A nanobody against a YolD-like protein

The target is a YolD-like family protein from Oceanobacillus sp. J11TS1.

Target sequence: MEIRDRGTMKWTSLMLPEQVELLRKMREERDRKEKPILDEQQIEENGFQLMMAHKDNLYVEIKHYKDYDFHFYQGYIDRINYQDKYINAVEKLGDNDFIRIKFDDILDVSIL

Starting nanobody, numbered sequentially along the chain: EVQLVESGGGLVQAGGSLRLSCVASGIGVKMNIAAWYRQPPGNERDWVATIFYHLEKYADSVKGRFTVSRDNAKNTLYLQMNSLEPEDTATYYCWDFELEIWGQGTLVTVSS

Structure prediction before any mutation:
């Protein structure tokens, strides 16, 4: 057990639980990133890259928007559903475990 | 049952031009996402050009010489081939990305 400096702990111990929760929520809202609006040319370019990667089994990196932040996925395209507008991607060809990404959430596709 | 039928192939001298057609039967009026591939004698199928809605993409070997286009009224994909070279000799195939089907091919022979 370490002895702690009372001055260091003083600020934290003066906050009520509801004040701590409010500050946490304010930080989460401050750190949220807006979903980018892609122009039509970039949407079509992303679609083309996905289509070729699926056809030729190419390894890609997909930048996508999820939960107010940007995420990157590296893998292969398992399925493209043009009617329902989503893809399924896998880490290795032949894997049964996949992630599903909606077309509208795809920000960039790079063939690696 | 849907079929793709290529036509317009033939014998042409180097420097000449040909226009290939790919007609989709039984799928209505649209081929939104389609491509041309070619298979030189004794070789594997190589990508030539893709139309993805409004986007046109070309392999480096044909860039500036070939033009892909579509006539929505006729549900027909075209490949205009200019400045033909003997290396362009191949069987040319049409591919639809949504249906995942090939046509039967049309032979192009470019004589020196």
């Amino acid at each position: 057990m370490e002895i702690r400096d009372r001055g260091t702990m003083k600020w934290t111990s003066l906050m009520l639980p509801e004040q701590v929760e409010l500050l946490r929520k304010m930080r989460e809202e401050r750190d949220r990133k807006e979903k980018p609006i892609l122009d039509e040319q970039q949407i079509e370019e992303n679609g083309f890259q996905l289509m070729m990667a699926h056809k030729d089994n190419l390894y890609v990196e997909i930048k996508h928007y999820k939960d107010y932040d940007f995420h990157f996925y590296q893998g292969y395209i398992d399925r493209i559903n043009y009617q329902d507008k989503y893809i399924n991607a896998v880490e290795k060809l032949g894997d049964n475990d996949f992630i599903r990404i909606k077309f509208d959430d795809i920000l960039d596709v790079s063939i690696l | 049952e849907v079929q793709l039928v290529e036509s317009g192939g033939g014998l042409v001298q180097a420097g000449g031009s040909l226009r290939l057609s790919c007609v989709a039967s039984g799928i209505g009026v649209k081929m939104n996402i389609a491509a041309w591939y070619r298979q030189p004698p004794g070789n594997e199928r190589d990508w030539v050009a893709t139309i993805f809605y409004h986007l046109e993409k070309y392999a480096d070997s044909v860039k500036g010489r070939f033009t892909v286009s579509r006539d929505n009224a006729k549900n027909t994909l075209y490949l205009q081939m200019n400045s033909l070279e003997p290396e362009d000799t191949a069987t040319y195939y049409c591919w639809d990305f949504e249906l995942e089907i090939w046509g039967q091919g049309t032979l192009v022979t470019v004589s020196s």

Every structure and effect here comes from comparing computer predictions, and none has been measured.

1. Q: The starting binder has no reliable pose, so the partners of its CDR3 residue Glu98 are unknown. Is Glu98Gln predicted to be affinity-enhancing, affinity-reducing or affinity-neutral? A: Affinity-enhancing in the prediction, and this variant becomes the working design. Gln98 makes no consistent contact with the target, so contacts do not explain the gain.

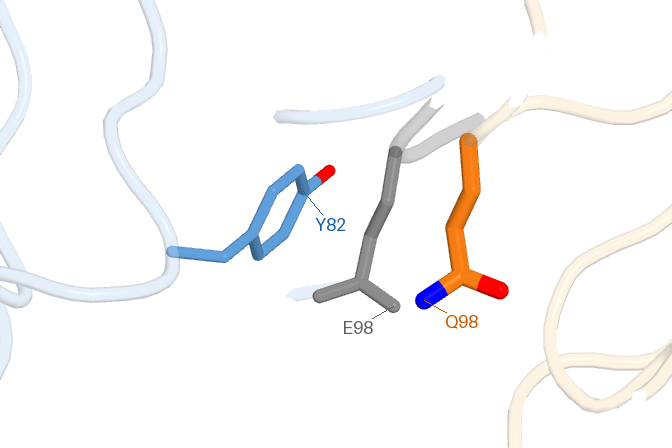
Glu98Gln with target Tyr82, the old side chain in gray, the new in orange and the target residue in blue. Here and below, any dashes link polar atoms that lie close in one sampled model; some don't hold up in repeat predictions, and the text doesn't count them.

2. Q: In the binder's CDR1, Lys30 has no regular partner and Ile33 rests on target Met51, while Thr50 in CDR2 meets target Phe48. Does Lys30Arg + Ile33Met + Thr50Ile impair predicted binding? A: No, predicted binding improves, and all three substitutions are kept. Met33 reaches target Tyr82 as well as Met51, Ile50 adds target Met52 to Phe48, and Arg30 stays unengaged. Binder His54 gains a backbone hydrogen bond to target Glu44, while binder Tyr37 loses its hydrogen bond to target Asp56 and binder Trp47 leaves target Met52. Fuller coverage of a nonpolar patch may outweigh those losses, though no single substitution can be credited.

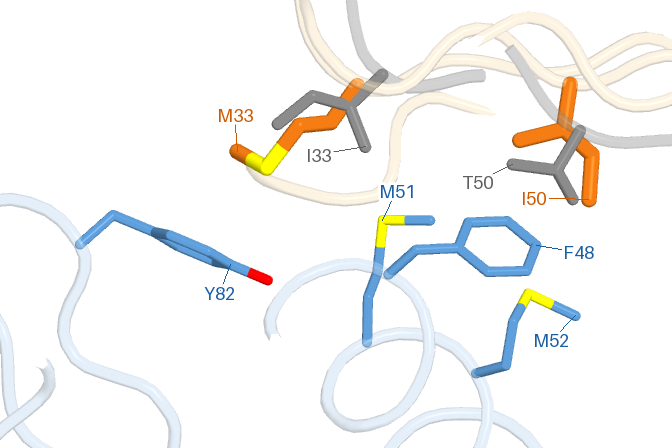
Thr50Ile + Ile33Met with target Phe48, Met51, Met52 and Tyr82.

3. Q: Binder Phe52, in CDR2, lies across target Glu44, Gly47, Phe48 and Met51, whereas Gly28 in CDR1 and Leu99 in CDR3 make no lasting contact. Does Gly28Asp + Phe52Tyr + Leu99Ser leave modelled binding better or worse? A: Neither; it is modelled as about equal, and the working design stands. Tyr52 covers the same stretch of helix, probably because it keeps the aromatic ring. Asp28 and Ser99 find no partner.

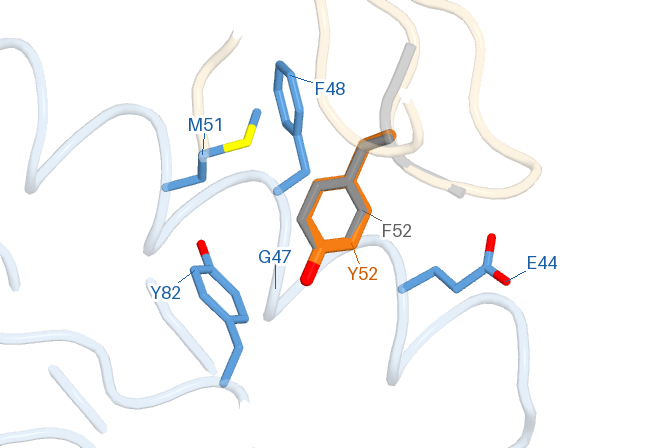
Phe52Tyr with target Glu44, Gly47, Phe48, Met51 and Tyr82.

4. Q: Binder His54, in CDR2, leans on target Glu44 and hydrogen-bonds to it through backbone and side chain. How is predicted binding affected by His54Ser? A: Hardly at all, and the substitution is not kept. Serine preserves the hydrogen bonds without the packing, which suggests that the histidine ring adds little.

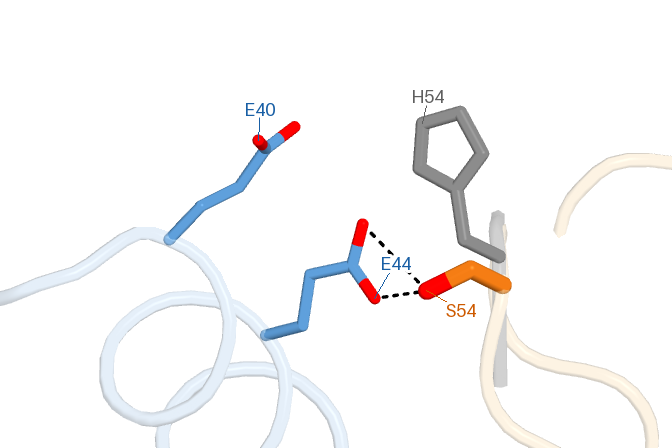
His54Ser with target Glu40 and Glu44.

5. Q: Binder Lys57, in CDR2, forms a salt bridge with target Glu45 and lies against Phe48. Binder Phe52 covers the helix, and Glu100 in CDR3 grazes the target's His54. How would you categorise the predicted effect of Phe52Tyr + Lys57Arg + Glu100Gln? A: Strongly affinity-reducing, as computed. The variant has no reliable pose. Since Tyr52 is tolerated in variant 3, suspicion falls on the other two substitutions, even though arginine keeps lysine's charge.

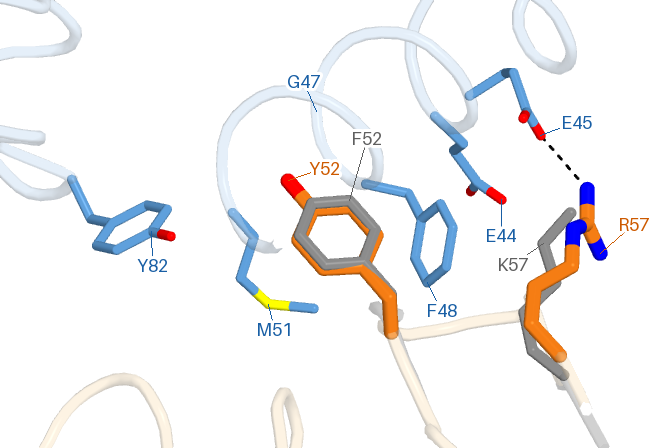
Phe52Tyr + Lys57Arg with target Glu44, Glu45, Gly47, Phe48, Met51 and Tyr82.

6. Q: Binder Phe52 sits on the helix, Leu55 in CDR2 touches target Glu44, and Phe97 in CDR3 nestles against target Met51, Met52 and Lys55. Does Phe52Lys + Leu55Tyr + Phe97Met impair modelled binding? A: Yes, severely. The binder can no longer be placed with confidence. Removing two aromatic rings from the nonpolar patch is a plausible cause, but the three effects cannot be separated.

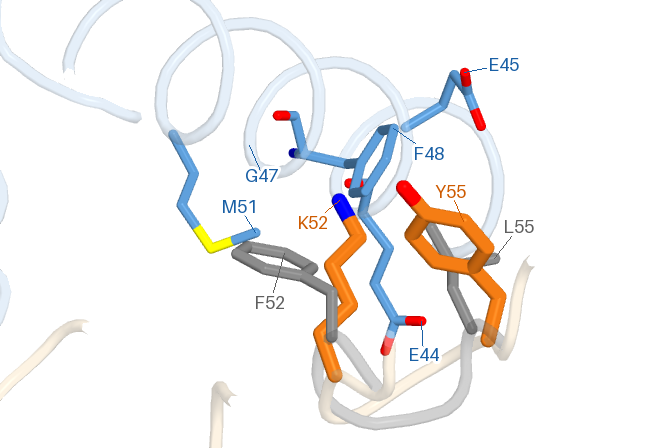
Phe52Lys + Leu55Tyr, overlaid on the earlier pose, with target Glu44, Glu45, Gly47, Phe48 and Met51.

7. Q: Binder Ile50 fits against target Phe48 and Met52. Is Ile50Tyr expected to bind better or worse than the working design? A: Far worse, by prediction. No dependable pose emerges, perhaps because a space that suits isoleucine cannot take a long, rigid ring.

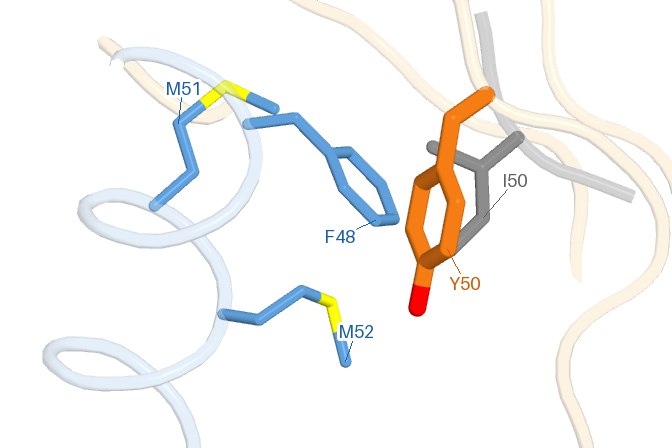
Ile50Tyr with target Phe48, Met51 and Met52.

8. Q: Consider binder Phe52 alone, over target Glu44, Gly47, Phe48 and Met51. What does Phe52Glu do to computed binding? A: It weakens it greatly, leaving the pose uncertain. Glutamate probably fails twice over, giving up the ring's flat nonpolar surface and bringing negative charge near target Glu44.

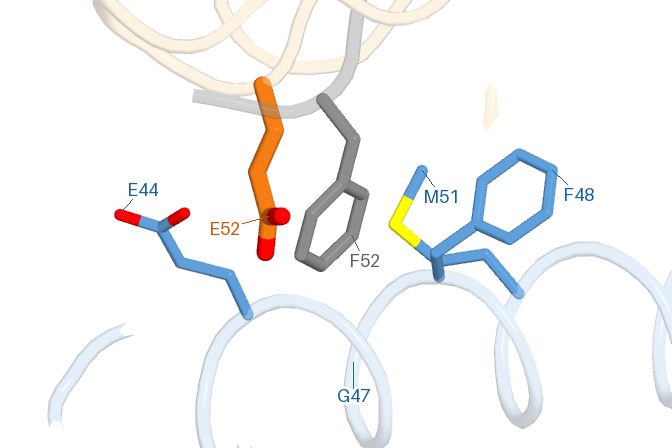
Phe52Glu with target Glu44, Gly47, Phe48 and Met51.

9. Q: Return to binder Ile50, beside target Phe48 and Met52. Does Ile50Arg count as enhancing, reducing or neutral for predicted affinity? A: Reducing, by a wide margin, with no trustworthy pose. Arginine and tyrosine are both larger and more polar than isoleucine, so this site seems to prefer a compact hydrophobic side chain.

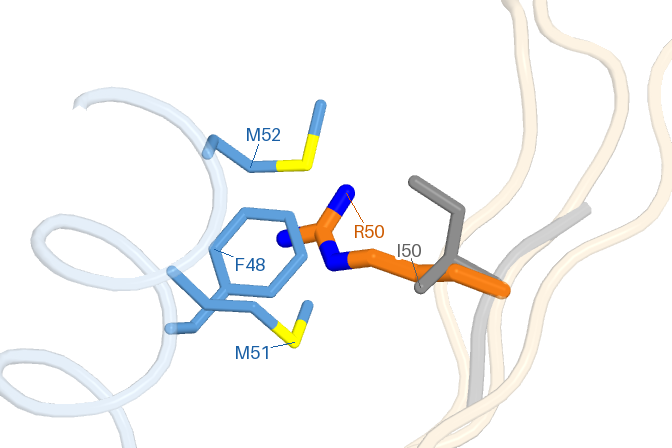
Ile50Arg, overlaid on the earlier pose, with target Phe48, Met51 and Met52.

10. Q: Binder Leu55 touches target Glu44, while in CDR3 Trp95 lies along target Lys55 and Gln98 now brushes target Tyr82. Does Leu55Lys + Trp95Asp + Gln98Lys impair predicted binding? A: Yes, greatly. Salt bridges form from binder Lys55 to target Glu45 and from binder Asp95 to target Lys55, while Lys98 has no stable partner. But the pose shifts: binder Met33 trades target Met51 and Tyr82 for Glu44, Glu45 and Phe48, and binder Phe52 loses target Glu44. The new charge pairs apparently cannot replace the original packing.

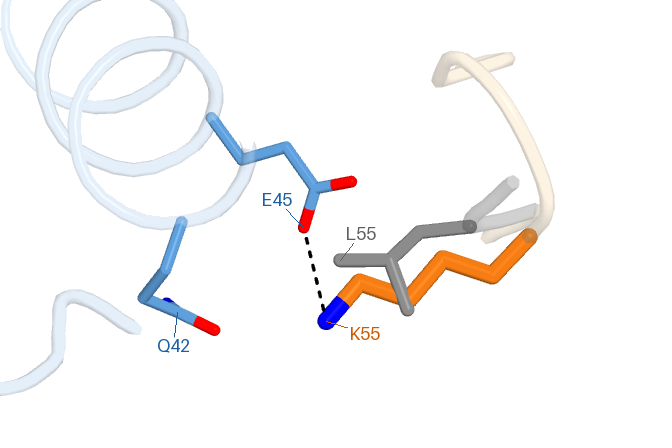
Leu55Lys with target Gln42 and Glu45, the old binder overlaid on the new pose.

11. Q: Binder Tyr53, in CDR2, only skims target Glu44. Does Tyr53Glu leave modelled binding better or worse? A: Worse, in the model. Glu53 still skims that residue, but binder His54 loses its backbone hydrogen bond to it. Repulsion between the glutamates may unsettle the loop.

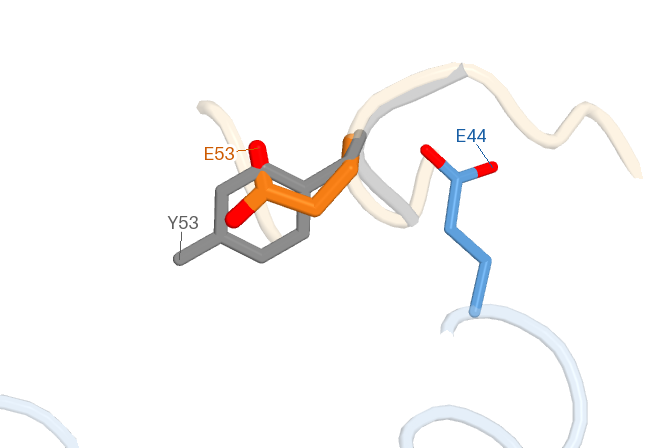
Tyr53Glu with target Glu44.

12. Q: Binder Phe52 and Phe97 both meet target Met51 and its neighbours, and binder Lys57 pairs with target Glu45. How is predicted binding affected by Phe52Pro + Lys57Tyr + Phe97Val? A: Very negatively. In a shifted pose, Pro52 keeps only target Gly47 and Phe48, and Val97 moves to target Ile80. Tyr57 touches target Glu44 and Phe48 and hydrogen-bonds to the Glu45 backbone. Binder Trp47 picks up target Phe48 and Met52, and binder Ile50 gains target Met51, but binder His54 loses packing and a hydrogen bond with target Glu44. The missing phenylalanines and salt bridge probably cost more than the rearrangement recovers.

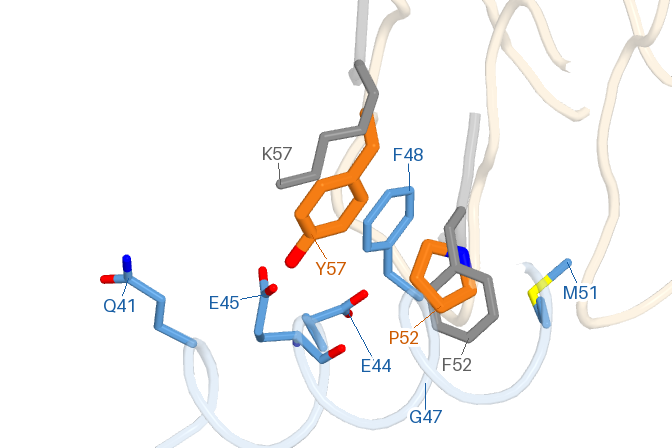
Phe52Pro + Lys57Tyr with target Gln41, Glu44, Glu45, Gly47, Phe48 and Met51.

13. Q: Binder Phe52 and Phe97 cover the patch around target Met51, with binder Tyr53 just reaching target Glu44. In which category of predicted effect does Phe52Thr + Tyr53Phe + Phe97Asp belong? A: Sharply affinity-reducing, as modelled. Without a credible pose the cause is uncertain, but small polar side chains seem poor replacements for rings on a methionine-rich surface.

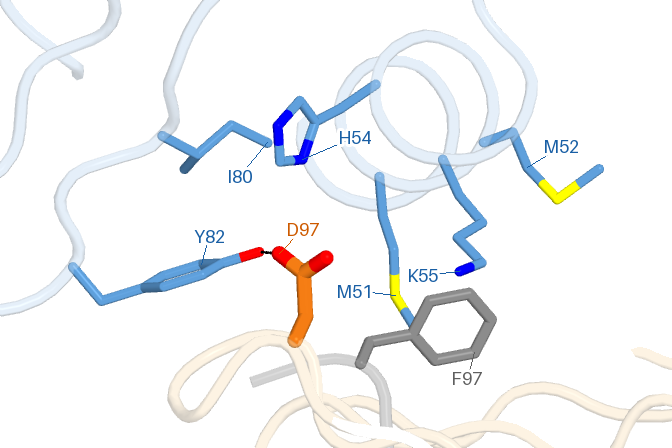
Phe97Asp with target Met51, Met52, His54, Lys55, Ile80 and Tyr82.

14. Q: Binder Ala34 in CDR1 and Glu56 in CDR2 have no consistent partners, while Phe52 spans target Glu44, Gly47, Phe48 and Met51. Does Ala34Ile + Phe52Tyr + Glu56Leu impair computed binding? A: No, computed binding improves, and this becomes the working design. Tyr52 keeps the same contacts, Ile34 and Leu56 make no lasting ones, and framework Trp47 regains target Met52. An indirect adjustment of the binding surface is possible, though the contacts do not show which substitution is responsible.

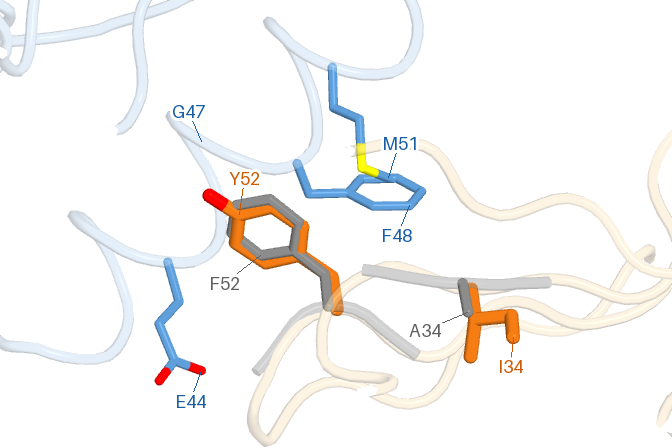
Phe52Tyr + Ala34Ile with target Glu44, Gly47, Phe48 and Met51.

15. Q: Binder His54 hydrogen-bonds to target Glu44, binder Lys57 engages target Glu45 and Phe48, and binder Glu100 grazes target His54. Is His54Lys + Lys57Trp + Glu100Lys predicted to bind better or worse? A: Much worse, and no pose is predicted reliably. Tryptophan cannot supply the salt bridge to target Glu45, which may contribute, although that substitution is not isolated.

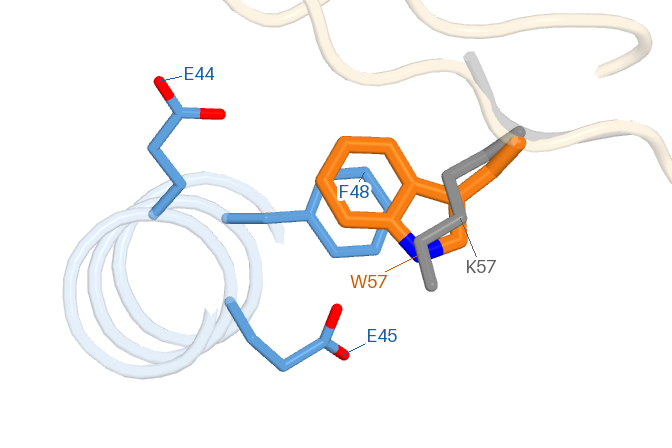
Lys57Trp, overlaid on the earlier pose, with target Glu44, Glu45 and Phe48.

16. Q: Binder Tyr52 lies over target Glu44, Gly47, Phe48 and Met51. How is modelled binding affected by Tyr52Phe? A: It isn't, really, so the working design keeps tyrosine. Phenylalanine makes the same contacts. The hydroxyl appears dispensable, which points to Ala34Ile, Glu56Leu or both as the source of the gain in variant 14.

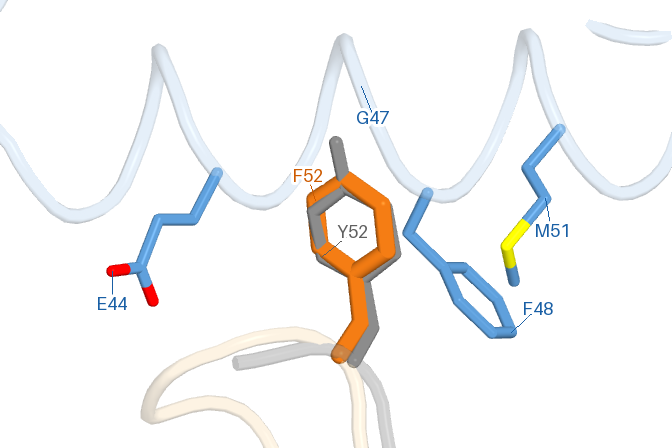
Tyr52Phe with target Glu44, Gly47, Phe48 and Met51.

The best design is variant 14, carrying Lys30Arg + Ile33Met + Ala34Ile + Thr50Ile + Phe52Tyr + Glu56Leu + Glu98Gln. It is predicted to bind far better than the start, with moderate confidence in the interface.

Its sequence: EVQLVESGGGLVQAGGSLRLSCVASGIGVRMNMIAWYRQPPGNERDWVAIIYYHLLKYADSVKGRFTVSRDNAKNTLYLQMNSLEPEDTATYYCWDFQLEIWGQGTLVTVSS

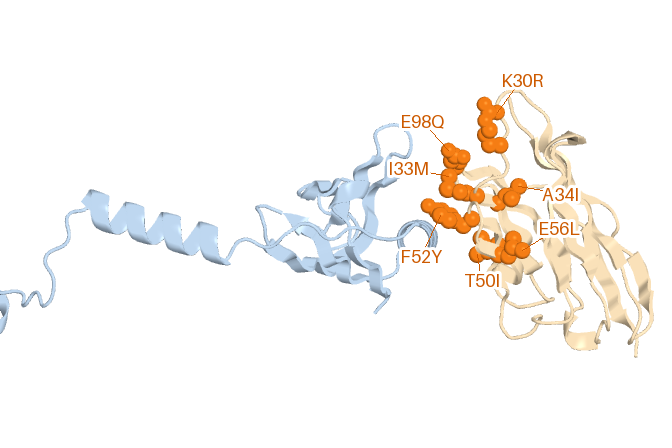
The whole final complex, with the target pale blue, the binder pale orange and side chains that differ from the start as orange spheres.

What does this target want from a binder? The predictions favor nonpolar cover for its helical face at Gly47, Phe48, Met51 and Met52. On the binder, the clearest preferences are phenylalanine or tyrosine at 52 and a compact hydrophobic residue such as isoleucine at 50. Binder Met33, Trp47 and Phe97 complete that cover, while Trp95 and framework Trp102 lie against target Lys55. At the acidic edge, the favored designs offer target Glu44 a hydrogen-bonding histidine or serine at binder position 54, with Leu55 alongside, and pair target Glu45 with binder Lys57. Support for keeping binder Leu55, Lys57, Trp95 and Phe97 comes only from contacts and combined substitutions.

The predictions argue against bulky or charged residues at binder position 50, glutamate at 52 or 53, and trading established nonpolar packing for new salt bridges.